# A nanobody against a Puniceicoccaceae acyl carrier protein: design review

The target, an acyl carrier protein from a Puniceicoccaceae bacterium: MMTLEKFIDNFESTVDGIEPGSLSGQDVFRSLKQWDSLAVLMFIDMVDAEYDVRLSSREMKDAETLGELHALIVSKQQAG

The starting nanobody: QVQLQESGGGLVQPGGSLRLSCAASGRTDNPLAESWFRQAPGKEREFVATALARRGSTFYADSVQGRFTVSRDNAKNTVYLQMNSLKPEDTAVYYCAIARLISPRSQEIYWGQGTQVTVSS

Structure prediction before any mutation:
């Protein structure tokens, strides 16, 4: 089972240019300057690999914070 | 630190409706998501629905999509699950769960005690 902390660790290591340990569950991920089109693709690939969940850009619009993004992913993992 | 109490379960015929409530008390700040799960006899607990805390976006298991609706009353600190077009396969104990951020990078998940829903003719 992947914790919020591990999810944030994976996010930081996947999205280029983010200092390890610098983000929280309250951070709005779309506000990060590092959140560009490459970051989105790399993130989607990471979620597929680590959570076995295929996210779309549309689905990600439903979450604002990293904590919510984690909750969305876990919900989808359990949904089907 | 968070206590959840489900209510609204009962016996209903196929095609019927029920509305479950999940009242939260205690320390409820910094919510991330409110969810419903269910467990039928002899089966593992399965996901039913989630509502995200900020925008209230909702997600449903395929088996309930279009029939169930999750909603929230912030003034009462209560989450609802409206269940329509109920089928015998929906028979289960239904649990609510709340995920709450407890530190910058950690969450806790709190569970209710469950309420029985029985769909039978």
């Amino acid at each position: 089972m992947m914790t919020l902390e591990k999810f944030i660790d994976n996010f930081e290591s996947t999205v280029d240019g983010i200092e390890p340990g610098s983000l929280s569950g309250q951070d709005v991920f779309r506000s990060l300057k590092q959140w560009d089109s490459l970051a989105v693709l790399m993130f989607i690939d990471m979620v597929d690999a680590e959570y076995d969940v295929r996210l779309s850009s549309r689905e990600m619009k439903d979450a604002e914070t990293l904590g919510e993004l984690h909750a969305l992913i876990v919900s989808k993992q359990q949904a089907g | 630190q968070v206590q959840l109490q489900e209510s609204g379960g009962g016996l209903v015929q196929p095609g019927g409706s029920l509305r479950l409530s999940c009242a939260a008390s205690g320390r409820t700040d910094n919510p991330l998501a409110e969810s419903w799960f269910r467990q039928a006899p002899g089966k593992e607990r399965e996901f039913v629905a989630t509502a995200l805390a900020r925008r209230g976006s909702t997600f449903y298991a395929d088996s309930v999509q279009g029939r169930f609706t999750v909603s929230r009353d912030n003034a009462k600190n209560t989450v609802y699950l409206q269940m329509n077009s109920l089928k015998p396969e929906d028979t289960a104990v239904y649990y609510c769960a709340i995920a709450r951020l407890i530190s910058p990078r950690s969450q806790e998940i709190y569970w209710g005690q469950g309420t029985q829903v029985t769909v039978s003719s």

Residues are numbered sequentially along each chain, not by an antibody scheme. All structures and binding changes here are computed, and none has been observed experimentally.

The binder's CDR2 lies along the target's Asp62 to Glu68 and Leu72, while its framework meets Ser75 and the C-terminal tail. CDR1 touches target Gln26 and Gly67, and CDR3 reaches the first helix and the loop from Leu23 to Gln26. Each mutant is built on and compared with the reference, the best design up to that point. Mutations always refer to the binder.

## CDR2 and CDR1 around target residues 62 to 68

R54L replaces an arginine that packs against target Thr65 and Glu68 and hydrogen-bonds to Glu68 through its backbone. The mutation is predicted to be harmless but brings no gain, so the reference stands. Leucine keeps the backbone bond and rests on Glu64, suggesting that the positive charge is dispensable.

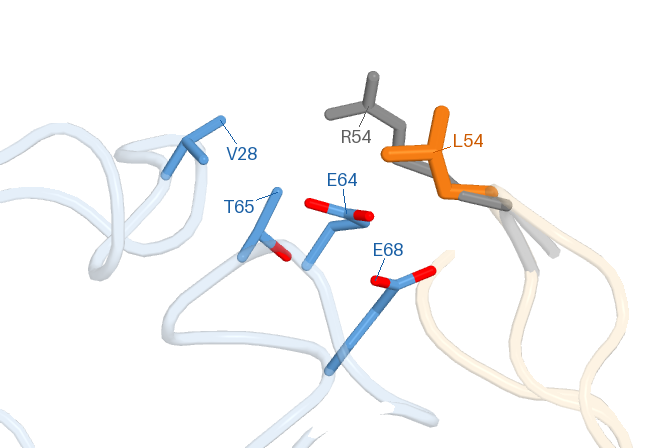
R54L near target Glu64, Thr65 and Glu68, with the old side chain gray, the new one orange and target residues blue. These views use one predicted model apiece and draw its polar contacts as dashes; the text goes by what most predictions agree on, which may be fewer bonds.

L52W enlarges a leucine that sits against target Asp62 and Ala63. Predicted binding is much weaker. The mutant has no reliable docked position, perhaps because the indole is too big for this spot.

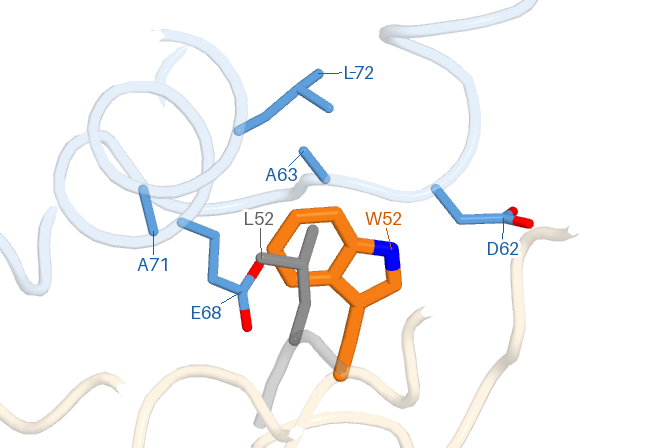
L52W with target Asp62, Ala63, Glu68 and Leu72.

In CDR1, L32K puts a charge on the residue that covers target Gly67. The predicted effect is strongly negative. No dependable binding mode emerges. Glycine leaves the helix backbone exposed, and a nonpolar side chain plausibly covers it better than one that needs water.

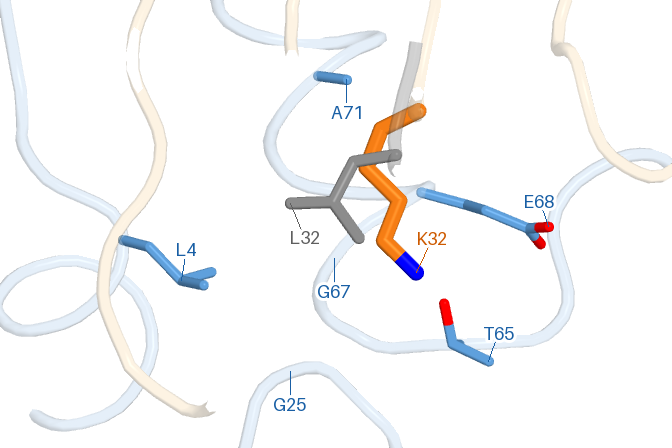
L32K with target Thr65, Gly67 and Glu68.

L32R tries arginine over the same target glycine. It comes out behind in the prediction. Its placement is also uncertain, and the nearby target Glu68 apparently does not compensate for either positive residue.

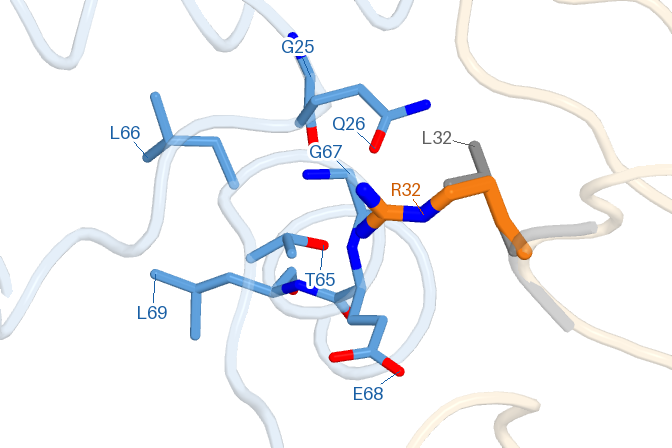
L32R laid onto the reference pose, near target Gly25, Gly67 and Glu68.

R55G removes a CDR2 side chain that packs on target Glu64 and forms a salt bridge with it. Predicted binding is essentially unchanged, and the mutation is not kept. Glycine only grazes target Asp62 and Glu68, and binder Leu52 loses Asp62. The salt bridge seems to contribute little, as is common for ion pairs exposed to water.

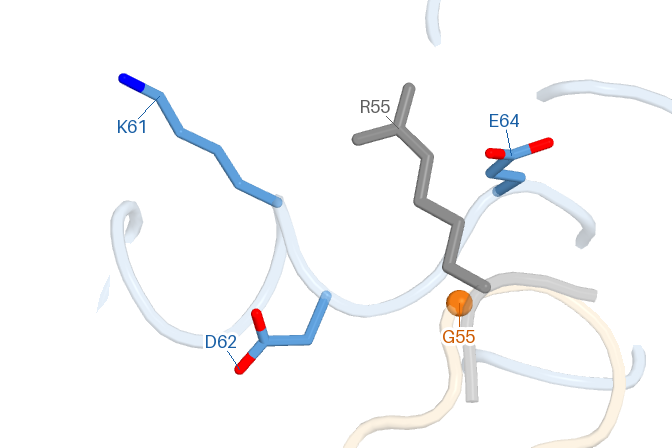
R55G with target Lys61, Asp62 and Glu64.

## CDR3 position 107 and CDR2 position 52

Q107N shortens by one carbon a glutamine that leans on target Leu4. The predicted effect is positive, and this mutant becomes the reference. Asparagine keeps Leu4 and adds a hydrogen bond to target His70, probably because its amide is better placed.

Distant contacts shift too, so that bond may not be the whole explanation. Binder Phe37 gains target Ser75, and binder Thr58 and Phe59 engage target Arg58. Binder Phe47 leaves Gln78, Thr50 loses its bond to Ser75, and Leu52 leaves Asp62.

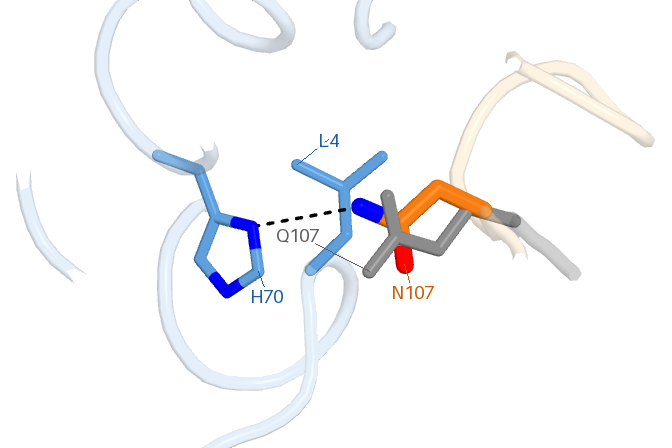
Q107N with target Leu4 and His70.

L52F places a ring where leucine now touches target Ala63 and Glu68. It is predicted to be harmful. Phenylalanine reaches target Asp62 and Leu72 as well, and binder Arg54 and Ser57 gain contacts, but the backbone bond from binder Thr58 to target Arg58 disappears. Taken with tryptophan, this suggests that aromatic bulk disturbs how CDR2 sits, even when it touches more of the target.

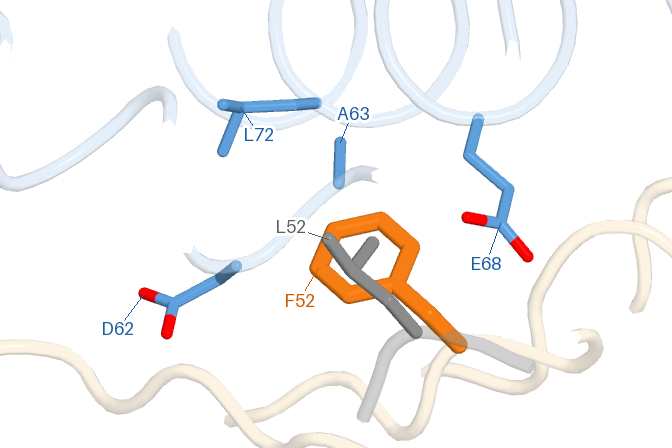
L52F with target Asp62, Ala63, Glu68 and Leu72.

## CDR3 against the Gly25 loop and His70

P104S changes a proline whose backbone hydrogen-bonds to the backbone of target Gly25. The predicted effect is neutral, and proline stays. Serine makes the same bond, so the ring itself appears unnecessary.

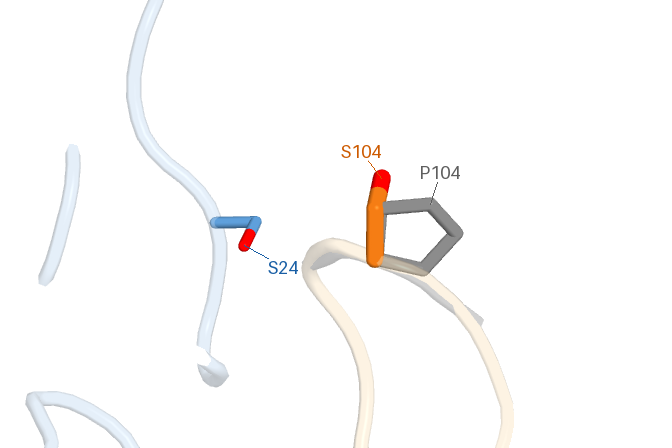
P104S beside target Ser24.

P104H brings an imidazole to this contact with target Gly25. Predicted binding is weaker. Histidine loses the backbone bond and finds no lasting partner, possibly because a larger side chain prevents the two loops from approaching closely.

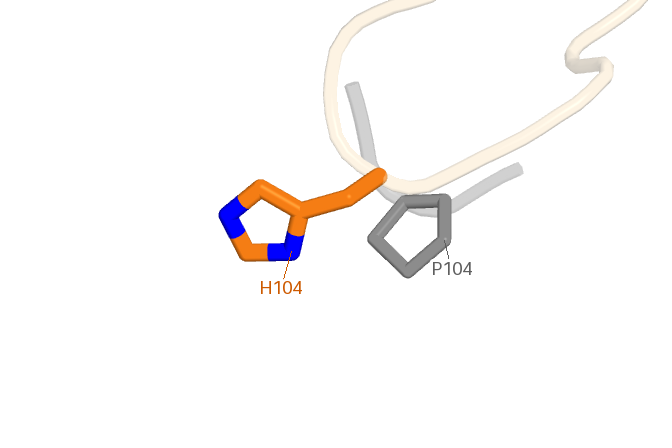
P104H, with the old binder laid onto the new pose and no target residue near enough to draw.

L101N exchanges the leucine lying on target Gly25 and Gln26 for a polar residue of similar size. The mutant falls far behind in the prediction. It cannot be placed on the target with confidence, which suggests that this patch needs nonpolar cover.

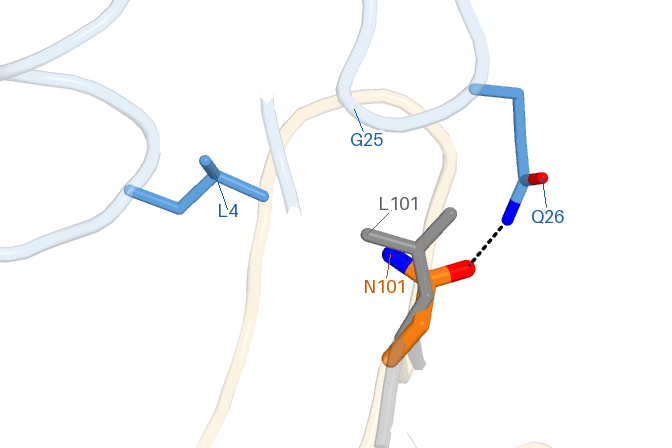
L101N with target Leu4, Gly25 and Gln26.

N107V swaps the amide that touches target Leu4 and bonds to His70 for a branched hydrocarbon. The predicted effect is negative. Valine retains Leu4 but cannot make the hydrogen bond, and binder Ala53 and Thr58 lose their backbone bonds to target Glu68 and Arg58. Packing alone seems a poorer fit here than packing with a well-placed polar group.

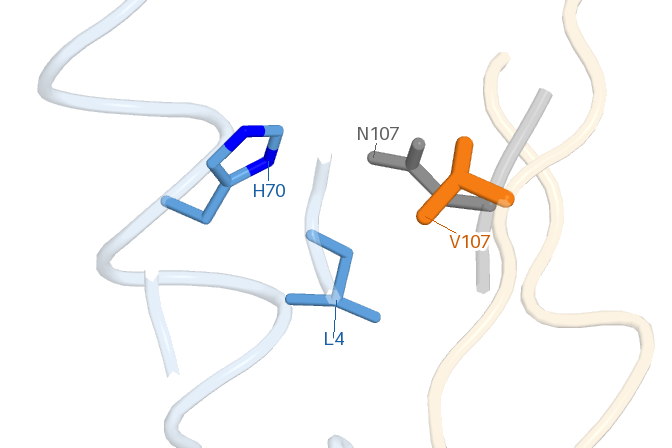
N107V with target Leu4 and His70.

N107K offers a long, charged side chain in place of the same Leu4 and His70 contacts. It comes out level in the prediction and is not adopted. The binder docks differently, with lysine forming a salt bridge and a backbone bond to target Asp16 and packing on Leu38 and Met42. The tie therefore does not show that lysine suits the original site.

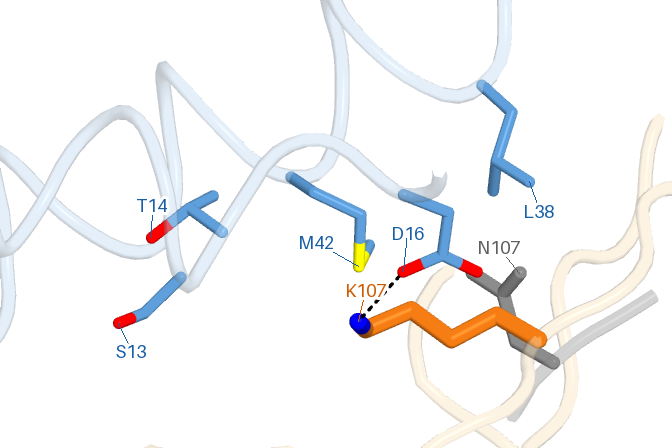
N107K near target Asp16, Leu38 and Met42, with the old binder laid onto the new pose.

P104Y puts tyrosine at the backbone link to target Gly25. The mutation is predicted to be harmful. The binder shifts to another pose, in which tyrosine has no stable contact. As with histidine, size is the likely problem.

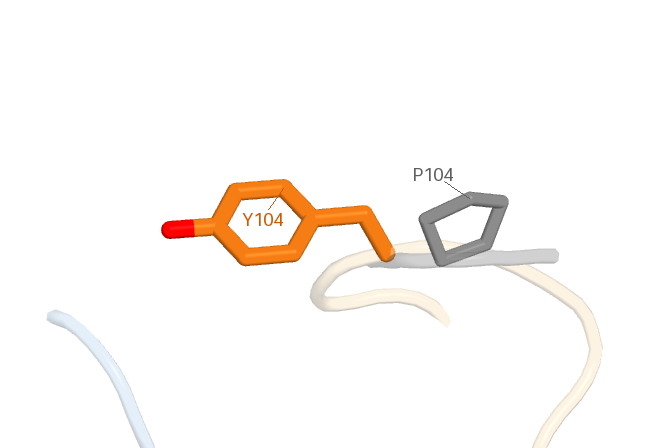
P104Y, with the old binder laid onto the new pose and no target residue within drawing range.

## CDR2 from Glu64 to the Leu72 helix

R54L returns, now on the Q107N background, where the arginine packs and pairs with target Glu64 and keeps its backbone bond to Glu68. Predicted binding is stronger, making Q107N/R54L the reference. Leucine gives up the salt bridge but holds the other two contacts, and binder Ser57 gains a hydrogen bond to the backbone of target Asp62. A shorter side chain may let the loop settle, although the contacts do not fully explain why the same mutation was neutral earlier.

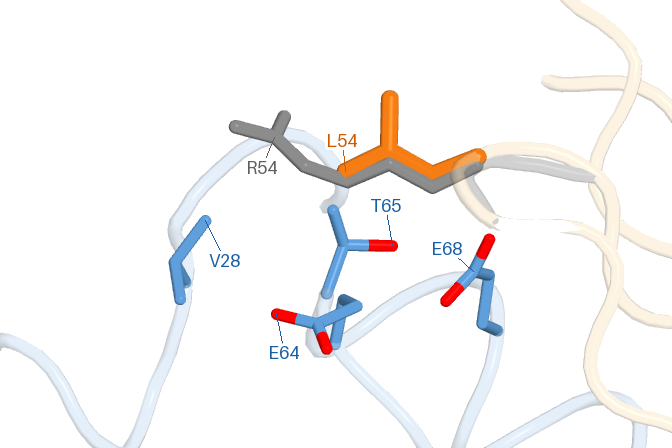
R54L on the Q107N background, with target Glu64, Thr65 and Glu68.

T50Y enlarges a threonine that only brushes target Leu72. Predicted binding is far weaker. Tyrosine packs on target Leu72 and Glu59 and hydrogen-bonds to the latter, and binder Arg45 and Leu52 gain contacts. However, binder Phe47 leaves Ser75, Ala53 and Ser57 lose their bonds to Glu68 and Asp62, and binder Arg55 comes close to the like-charged target Arg30. The ring probably wedges CDR2 out of position.

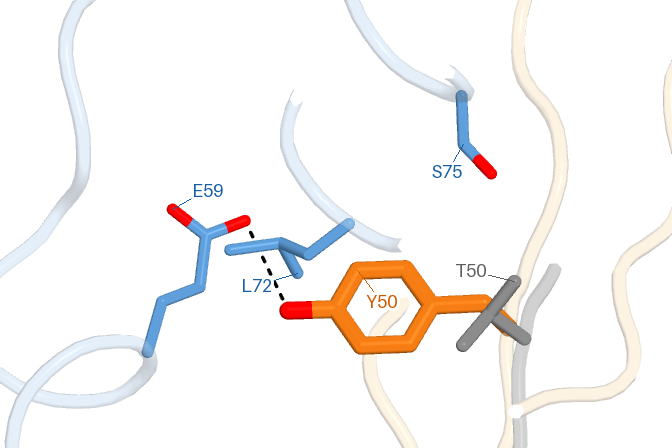
T50Y with target Glu59, Leu72 and Ser75.

F59W expands a ring that packs on target Arg58, Glu59 and Leu72. The predicted effect is sharply negative. Tryptophan trades Arg58 for Lys76, while binder Thr58 loses its bond to Arg58 and binder Phe37 leaves Ser75. Phenylalanine appears to fill the available room already.

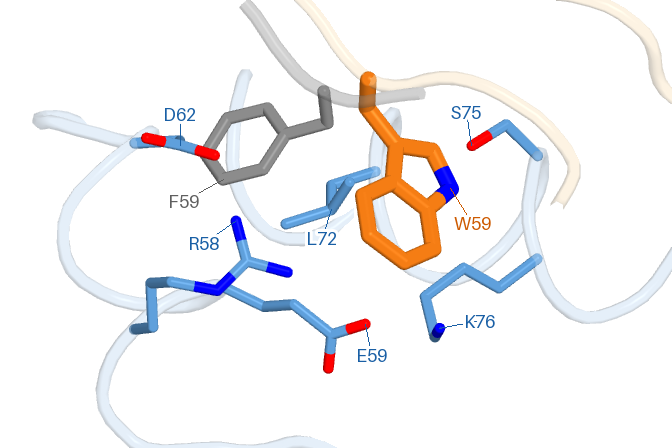
F59W with target Arg58, Glu59, Leu72 and Lys76.

## The helix face at Ala71

A99F puts a ring at the base of CDR3, where alanine scarcely reaches target Ala71. It is predicted to be helpful, and Q107N/R54L/A99F becomes the reference. Phenylalanine packs on target Ala71 and Val74 with no contacts lost elsewhere. It likely fills vacant space over a nonpolar patch.

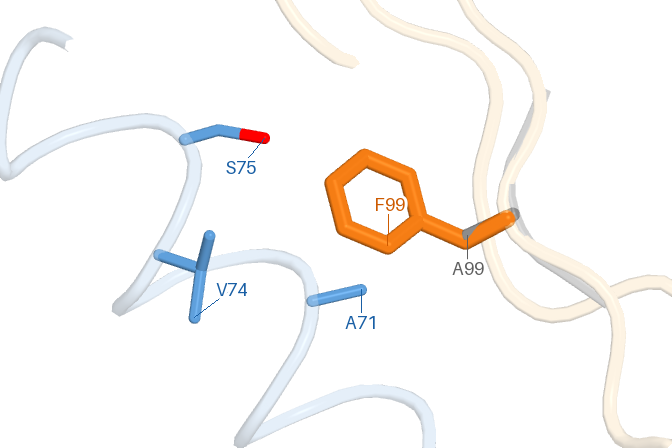
A99F with target Ala71, Val74 and Ser75.

## Charged contacts at Glu64 and the first helix

R55K changes the positive group that packs and pairs with target Glu64. The mutation is predicted to make no real difference, and arginine remains. Lysine preserves both interactions. Together with glycine, it marks this position as tolerant.

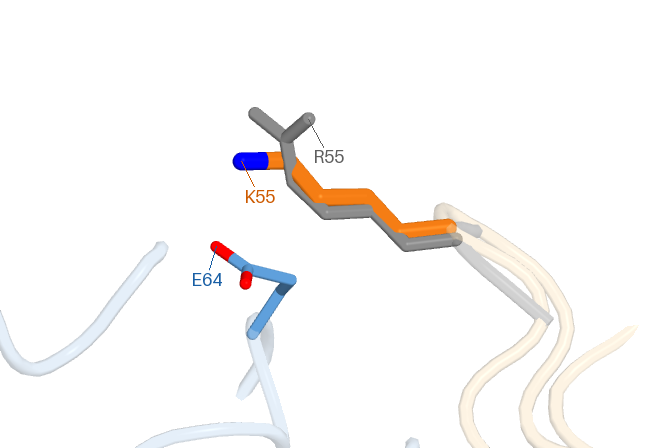
R55K with target Glu64.

R105M removes the charge from a CDR3 arginine that forms salt bridges with target Asp9 and Glu12, packs on Ile8, and hydrogen-bonds to the backbones of Glu5 and Leu23. It comes out behind in the prediction. Methionine keeps the Glu5 bond and packs on Glu5, Ile8 and Ser24, but both salt bridges and the Leu23 bond are gone. Elsewhere, binder Thr50 gains Leu72 and Ser57 loses Asp62. Extra packing apparently cannot replace a guanidinium with several polar partners.

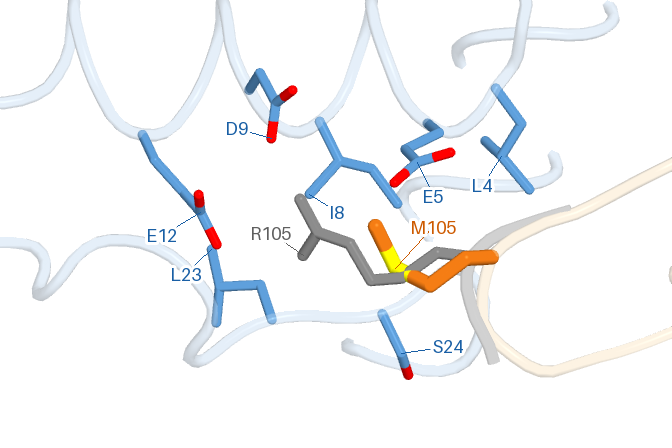
R105M with target Glu5, Ile8, Asp9, Glu12 and Leu23.

## The resulting design and what the target favors

The best design is Q107N/R54L/A99F, with a confidently modelled interface and predicted binding much stronger than at the start.

Its sequence: QVQLQESGGGLVQPGGSLRLSCAASGRTDNPLAESWFRQAPGKEREFVATALALRGSTFYADSVQGRFTVSRDNAKNTVYLQMNSLKPEDTAVYYCAIFRLISPRSNEIYWGQGTQVTVSS

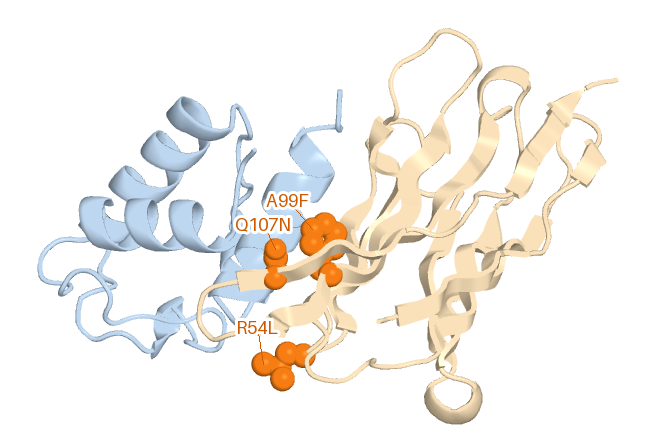
The final complex, with the target pale blue, the binder pale orange and the mutated side chains as orange spheres.

The predictions favor nonpolar cover at several sites: binder Leu32 over target Gly67, Leu101 over Gly25 and Gln26, and Phe99 over Ala71 and Val74. Among polar contacts, they favor binder Arg105 facing target Asp9 and Glu12, and the short amide of Asn107 at His70. Salt bridges to target Glu64 appear optional: binder position 55 tolerates glycine or lysine, and leucine is preferred at 54 once Asn107 is present.

Elsewhere the predictions favor a close fit, with a small residue at binder position 104, threonine at 50, leucine at 52 and phenylalanine at 59. They argue against the larger aromatics tried at those four positions, positive charge at 32 and a polar replacement at 101. Added contacts tend not to pay when they cost CDR2 its backbone hydrogen bonds to target Arg58 or Glu68.